User: Which surface of the target does this antibody Fv cover? The target is a conserved domain protein from Ruminococcus.

Target: MYKIIRAVCCYFPNRKECFKTAIEKILAESENYYIKACYERAELYSKADGRCITTVGDHYGDPSDALIDKNERFCVTVGCGYIVYLLRPPFEPYTYGNETARWYEGGRSADHTHYIEKVRQLSDDTIELTDENGNIDIIEIFA

Starting Fv: VH: EVQLQQSGTVLARPGTSVKMSCKASGYTFAKYAIHWVKQRPGQGLEWIGSIRPLLQITNYKQKFKGKAKLTAVTSASTAYMEVNSLTNEDSAVYYCTRSYGGVIFDYWGQGTLVTVSA VL: DIQMTQTTSSLSASLGDRVTIGCRASQDIIIVLNWYQQKPDGAVRLLIYYADRLHSGVPSRFSGSGSGTHFSLTISNLEQEDIGTYFCHQSLKSPHTFGSGTKLEIK

Co-folded model of the target and the binder:
């Protein structure tokens, strides 16, 4: 059921009311930041003062996983596709479908539903994504 | 369909510069990195660097820093590489290629031949 | 830098043969290994990505295997159009590096 709900959200990415769940949990943590899920959104927090800095992802269902780069240059959130958010000021709120120099996204094709369950960092600039079927995709962050 | 069309053959003199182009079509140019690869005659492939137009980020192999300059004009769907201070070691075919996820070079241009001679 | 080694620089085979081209990495690259074919006219195309995934439009007689530091490309039922030079490519770590290539000729 959980997989089916998330797959439906990926298929209809502009349907913000598709599914809402009230799950708040820490998805990733680094020296200076942590990422917390708040409904379908992933929020970046400062550890220094506990304040929310910005939204860094929206997955139209609970985000499945996240990571923060070991050198804090970027963060990644996954669920309905993946979103790479660059951790450099100014921090603008993530918005779906907008091209910008601050983030990019993938795995959200109308023809292909890519529900991503896990993300991990393989090297300084490379991450591994694992979908719900165990298929692996590898992304070089800055290239 | 994705296509990368590179500029034509260049005959250049030592000490000058060359700027070559790679025009992309069939996809959203700004969303994918363009990588550049050098091949000297009878030799293998050597990665030069990459540019991600949307992020405005360039990466260079160390030996090409200051030697090669990568730029892109998103409105023209065109990436450029300029190689300065040409020597005989710069005589090569230069390819542009698109990367999927930065990792997979899934479409290649036809190459630009640069010949440097006195 | 990660060095990619293709010990066989050239290979001569007959139509219909099965050939295997090897590639070794100086460090563990997991499965982040791609194979390219360069035709005699210089045209380059992707064959295999992530060690064993066949790229769209590439004939199924091409296959890849390996992980870690040892990889191979296999071409079964060799055809005339398979003439060219085959390069492996690691893209796990910058700088990207390629093997020196294996030139395939048909007798």
């Amino acid at each position: 059921m959980y997989k089916i709900i998330r797959a439906v959200c990926c298929y209809f990415p502009n349907r913000k009311e598709c599914f809402k769940t009230a799950i708040e949990k820490i998805l990733a943590e680094s020296e200076n930041y942590y990422i917390k899920a708040c409904y379908e959104r992933a929020e970046l927090y400062s550890k220094a003062d506990g304040r929310c800095i910005t939204t860094v992802g929206d997955h139209y269902g609970d985000p499945s996983d996240a990571l923060i780069d070991k050198n804090e240059r970027f963060c990644v959130t996954v669920g309905c596709g993946y979103i790479v958010y660059l951790l450099r000021p100014p921090f603008e709120p993530y918005t779906y479908g907008n091209e910008t120099a601050r983030w990019y996204e993938g795995g959200r094709s109308a023809d292909h539903t890519h529900y991503i369950e896990k993300v991990r960092q393989l090297s300084d600039d490379t991450i591994e994504l694992t979908d719900e079927n165990g298929n692996i995709d590898i992304i070089e962050i800055f290239a | 369909e994705v296509q990368l069309q590179q500029s034509g053959t260049v005959l250049a003199r030592p000490g000058t510069s060359v700027k070559m182009s790679c025009k992309a079509s069939g996809y959203t140019f700004a969303k994918y990195a363009i990588h550049w690869v050098k091949q000297r005659p009878g030799q293998g492939l050597e990665w030069i660097g990459s540019i991600r137009p949307l992020l405005q980020i360039t990466n260079y192999k160390q030996k090409f820093k200051g030697k090669a300059k990568l730029t892109a004009v998103t409105s023209a769907s065109t990436a450029y590489m300029e190689v300065n201070s040409l020597t005989n070691e710069d005589s090569a075919v230069y390819y542009c290629t698109r990367s999927y996820g930065g990792v997979i070079f899934d479409y290649w241009g036809q190459g630009t031949l640069v010949t440097v001679s006195a | 830098d990660i060095q990619m080694t293709q010990t066989t620089s050239s290979l001569s085979a007959s139509l219909g043969d099965r050939v295997t081209i090897g590639c070794r990495a100086s460090q563990d690259i997991i499965i982040v290994l791609n194979w390219y074919q360069q035709k005699p006219d210089g045209a380059v195309r992707l064959l295999i990505y992530y060690a064993d995934r066949l790229h769209s439009g590439v004939p199924s007689r091409f296959s890849g295997s390996g992980s870690g530091t040892h990889f191979s490309l296999t071409i079964s039922n060799l055809e005339q159009e398979d003439i060219g030079t085959y390069f492996c490519h690691q893209s796990l770590k910058s700088p990207h590096t390629f093997g020196s290539g294996t030139k395939l000729e048909i007798k």

Reply: It covers the target's C-terminal strand and tail, from Asp137 to Ala143, and a patch on either side. VH reaches Leu86, Glu99 to Ala101 and Tyr104, while VL reaches Leu122, Ser123 and Thr126. Numbering is sequential along each chain; binder residues carry VH or VL, and unprefixed residues are the target's. The structures, and each change's effect on binding, are computed rather than measured.

User: What does VL Y50S do?

Reply: It is predicted to be very harmful. VL Tyr50, in CDR-L2, lies against Asp137 and Ile138, hydrogen bonding to the aspartate and to the Ile138 backbone. Serine is probably too short to do the same, though the candidate has no reliable bound structure to show this. The starting design stays.

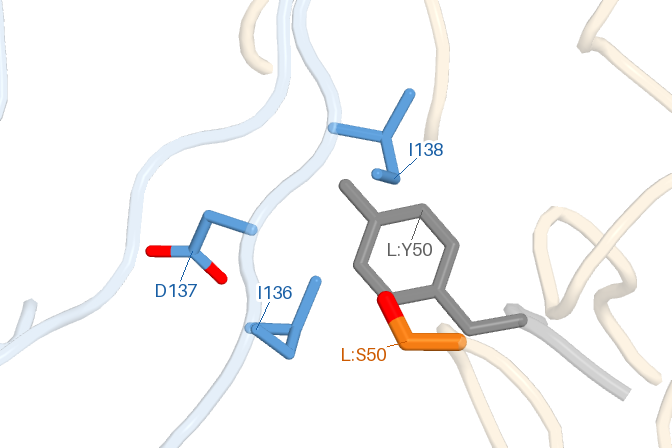
VL Y50S beside Ile136, Asp137 and Ile138, with the old side chain gray, the new one orange and target residues blue. Here and below, any dashes link polar atoms that lie close in one sampled model; the text counts only contacts that most of the models share.

User: What about VH L54S + VL L92V?

Reply: This candidate is a far poorer predicted binder and is dropped. VH Leu54 rests against Glu99 and Thr100, while VL Leu92 touches Leu122 and Thr126 and bonds through its backbone to Ser123 and Thr126. Shorter side chains may fill these sites less well, but the complex cannot be placed with confidence, and neither substitution can be blamed alone.

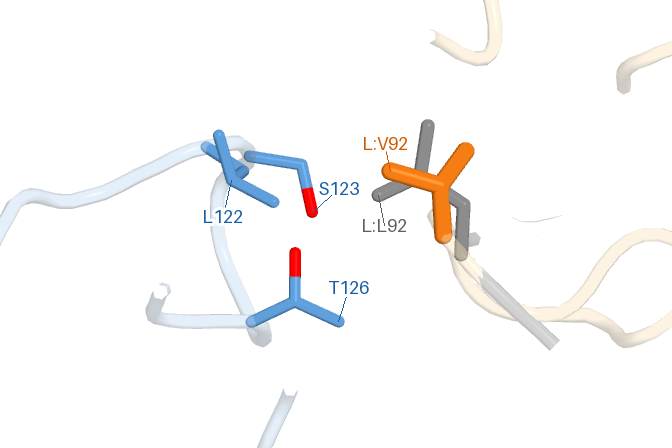
VL L92V with Leu122, Ser123 and Thr126.

User: And VH G101N?

Reply: The substitution is predicted to be highly advantageous, giving the best design so far. Glycine at this CDR-H3 position offers only a backbone hydrogen bond with Glu140. Asparagine keeps it, adds hydrogen bonds to Asp137 and the Ile138 backbone, and settles against Ile138 and Ile139. Its small amide seems well suited to the strand's exposed polar groups.

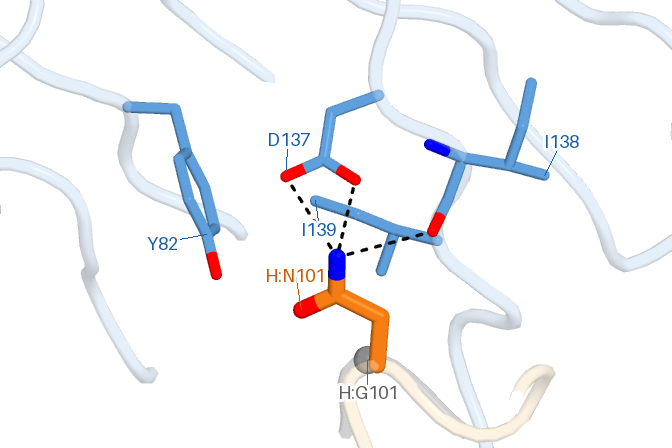
VH G101N with Tyr82, Asp137, Ile138 and Ile139.

User: On that design, how does VL Y50H+L92M fare?

Reply: The pair is predicted to be severely damaging and is not kept. Histidine may not reach the tyrosine's hydrogen bond partners, Asp137 and Ile138, and methionine puts a more flexible chain beside Leu122. With no dependable model of the complex, these remain guesses.

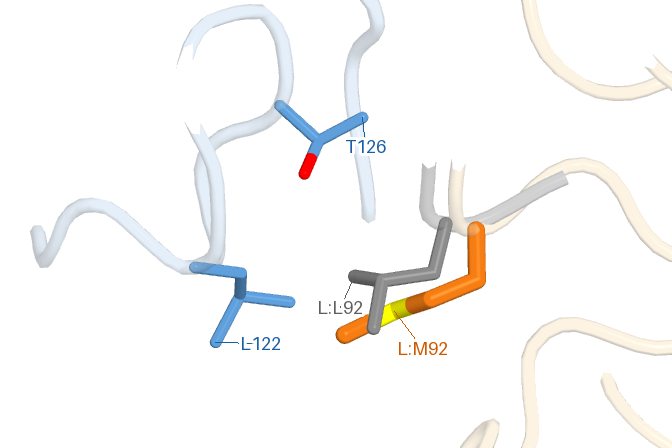
VL L92M near Leu122 and Thr126.

User: What happens with VH H35I + VL Y50M+H96K?

Reply: It gives a much poorer predicted binder, so none of these carries forward. VL Lys96 turns a hydrogen bond with Glu140 into a salt bridge, and VH position 35 grazes Ala143 as before. But VL Met50 only brushes Ile136 and Ile138, losing the tyrosine's hydrogen bonds, and VH loses bonds to the Phe142 and Ala143 backbone. The new charge pair apparently cannot compensate.

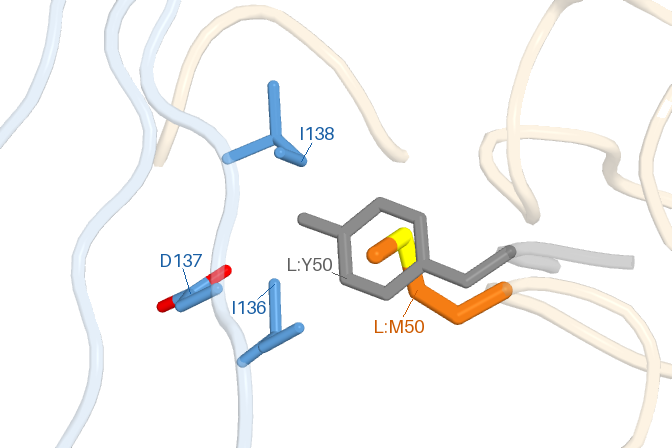
VL Y50M with Ile136, Asp137 and Ile138.

User: How about VH A33I+R52F?

Reply: Together they are predicted to be helpful, and both join the best design so far. VH Ala33 and VH Arg52 contact Ala143, the arginine bonding to its backbone. Their replacements both lean on Phe142 instead, and VH Phe52 retains the contact with Tyr104. Enclosing Phe142 in nonpolar side chains plausibly outweighs the lost hydrogen bonds, including that from VH Asn101 to Asp137, though the credit cannot be divided.

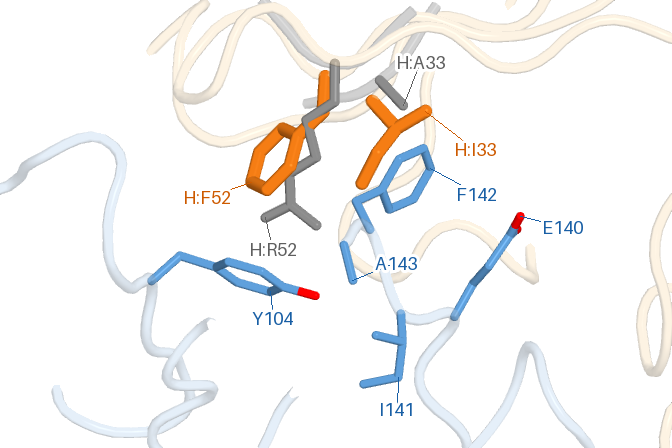
VH A33I+R52F with Tyr104 and Glu140 to Ala143.

User: What comes of VL Y50V+K93S+H96E?

Reply: This set is predicted to be very harmful and is discarded. No trustworthy bound arrangement emerges. Valine cannot supply the tyrosine's hydrogen bonds, serine shortens the side chain meeting Ser123, and glutamate replaces a histidine bonded to Glu140, where like charges could repel.

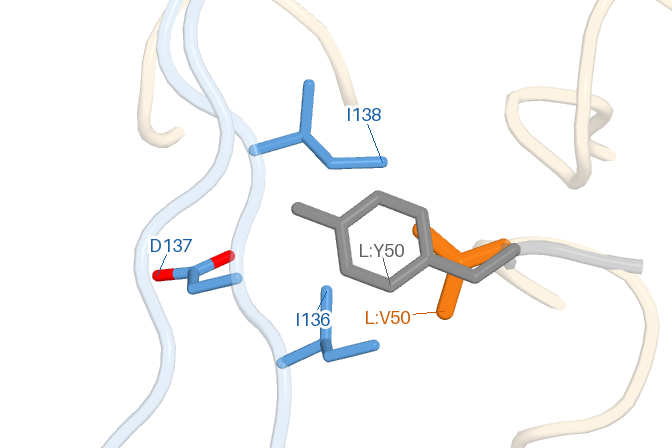
VL Y50V laid onto the earlier design's pose, beside Ile136, Asp137 and Ile138.

User: And VH V103P + VL S94G?

Reply: The candidate is a poorer predicted binder and is set aside. VH Val103 spans Ile138, Ile139 and Glu140, whereas proline misses Ile139. VH Tyr100 also loses its hold on Asp137 while VH Asn101 gains Tyr82, suggesting that CDR-H3 shifts. VL Gly94 preserves the serine's backbone bond to Asp125.

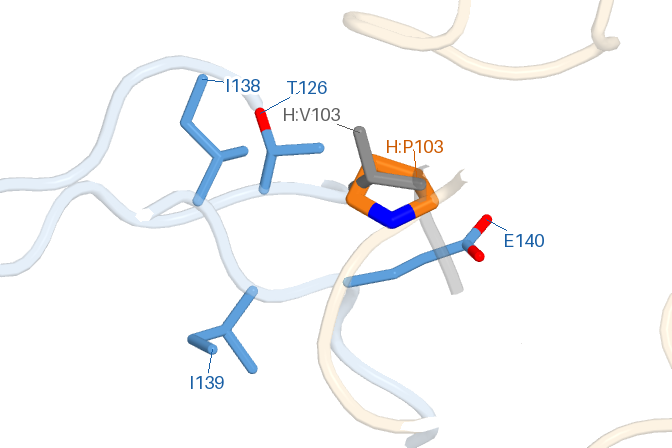
VH V103P with Thr126, Ile138, Ile139 and Glu140.

User: What is the effect of VH T58A + VL I30G?

Reply: The pair is predicted to be tolerated, with about the same result, so the best design so far is unchanged. VH position 58 makes no lasting target contact either way. Glycine removes the contact of VL Ile30 with Leu122, which therefore seems dispensable.

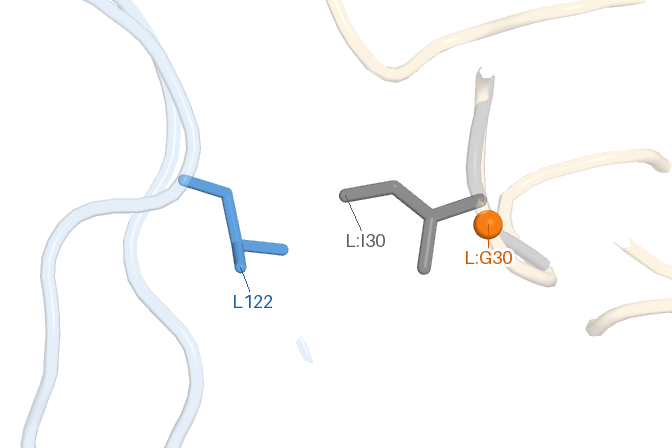
VL I30G beside Leu122.

User: How does VH F52G+N101F + VL S94T do?

Reply: It is predicted to be badly damaging and goes no further. Glycine removes the ring that meets Tyr104 and Phe142, and phenylalanine lacks the amide with which VH Asn101 bonds to the Ile138 backbone. Either could matter. The bound structure is too uncertain to say whether VL Thr94 keeps the backbone bond to Asp125.

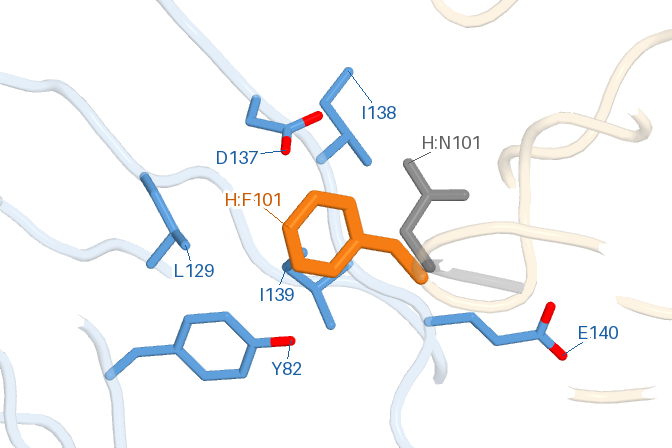
VH N101F laid onto the earlier design's pose, with Tyr82, Leu129 and Asp137 to Glu140.

User: What about VH L54Y+N101L?

Reply: A far poorer predicted binder results, and neither is retained. VH Tyr54 trades Glu99 for contact with Tyr104 and a bond to the Thr100 backbone. VH Leu101 keeps the backbone link with Glu140 but loses the bond to Ile138, and VH Tyr100 releases Asp137. A nonpolar side chain may suit this polar spot poorly, although the new tyrosine could also contribute.

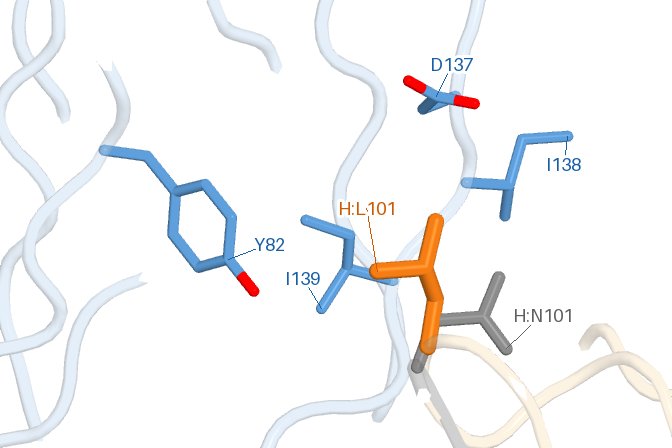
VH N101L with Tyr82, Asp137, Ile138 and Ile139.

User: And VH I57Y + VL Y50F+S94A?

Reply: The combination is predicted to be harmful and is left behind. VH Tyr57 keeps Phe142, exchanges Ala143 for Leu86, and bonds to Arg88 and the Ala101 backbone. VL Ala94 still bonds to Asp125. VL Phe50 preserves the ring's contacts but loses the hydrogen bonds to Asp137 and Ile138, which suggests, without isolating it, that the hydroxyl matters.

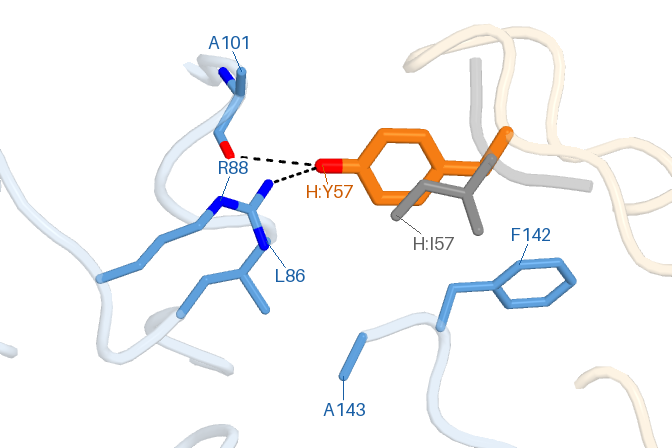
VH I57Y with Leu86, Arg88, Ala101, Phe142 and Ala143.

User: What does VH S50G+T58A + VL L92K do?

Reply: It makes a better predicted binder, now the best design so far. VH Gly50 largely gives up the serine's contact with Phe142, and VH Ala58 only skims that ring. However, VH Leu55 and VH Asn59 now close against it, and the asparagine bonds to Glu140, perhaps because the smaller residues leave room. VL Lys92 keeps the leucine's Leu122 contact and backbone bonds to Ser123 and Thr126. No single substitution can take the credit.

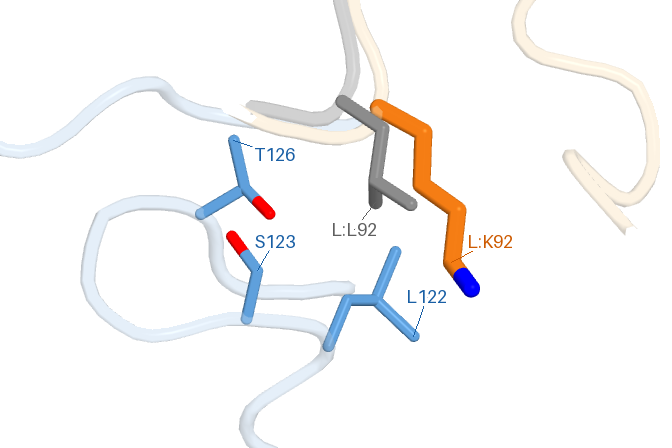
VL L92K with Leu122, Ser123 and Thr126.

User: How about VH N59V + VL I31V+S94N?

Reply: These are predicted to be damaging and are not adopted. VH Val59 still touches Phe142 but loses the bond to Glu140, and VL Val31 no longer reaches Ile136. VL Asn94 gains bonds to Asp125 and Glu140, apparently too little to offset those losses.

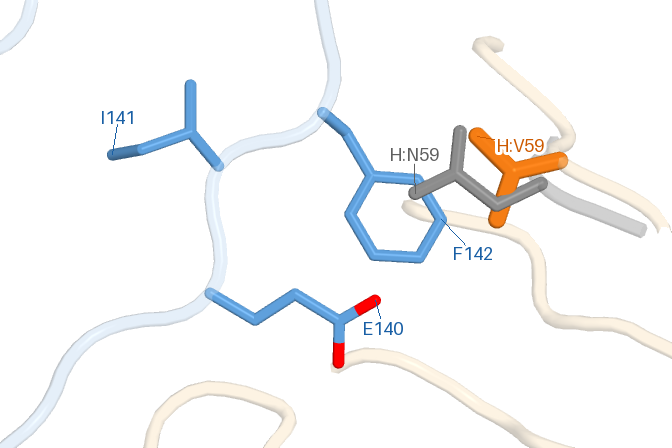
VH N59V with Glu140, Ile141 and Phe142.

User: Which design is best overall?

Reply: The one carrying VH A33I+S50G+R52F+T58A+G101N + VL L92K. It is a far better predicted binder than the start, with a confidently modelled interface.

Its sequence: VH: EVQLQQSGTVLARPGTSVKMSCKASGYTFAKYIIHWVKQRPGQGLEWIGGIFPLLQIANYKQKFKGKAKLTAVTSASTAYMEVNSLTNEDSAVYYCTRSYNGVIFDYWGQGTLVTVSA VL: DIQMTQTTSSLSASLGDRVTIGCRASQDIIIVLNWYQQKPDGAVRLLIYYADRLHSGVPSRFSGSGSGTHFSLTISNLEQEDIGTYFCHQSKKSPHTFGSGTKLEIK

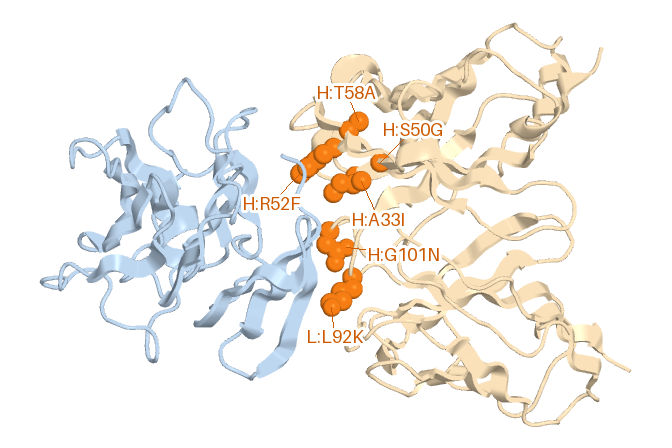
The whole final complex, with the target pale blue, the binder pale orange and side chains that differ from the start as orange spheres.

User: What does this target want from a binder?

Reply: The predictions favor hydrogen bonding side chains along the strand from Asp137 to Glu140. VH Asn101, the only gain traced to a single substitution, and VL Tyr50 engage Asp137 and the Ile138 backbone, while VH Asn59 and VL His96 meet Glu140. VH Val103 and VL Val32 cover the strand's isoleucines.

Around Phe142 and Tyr104, they favor nonpolar and aromatic side chains, supplied by VH Ile33, VH Phe52, VH Leu55 and VH Ile57. At VL position 92, leucine or lysine can lie against Leu122 while the backbone bonds to Ser123 and Thr126.

They argue most clearly against replacing VL Tyr50, since every candidate lacking it fares worse. Less certainly, because the substitutions come in groups, they disfavor nonpolar residues at VH positions 59 and 101, glycine at VH 52, proline at VH 103 and charged residues at VL 96.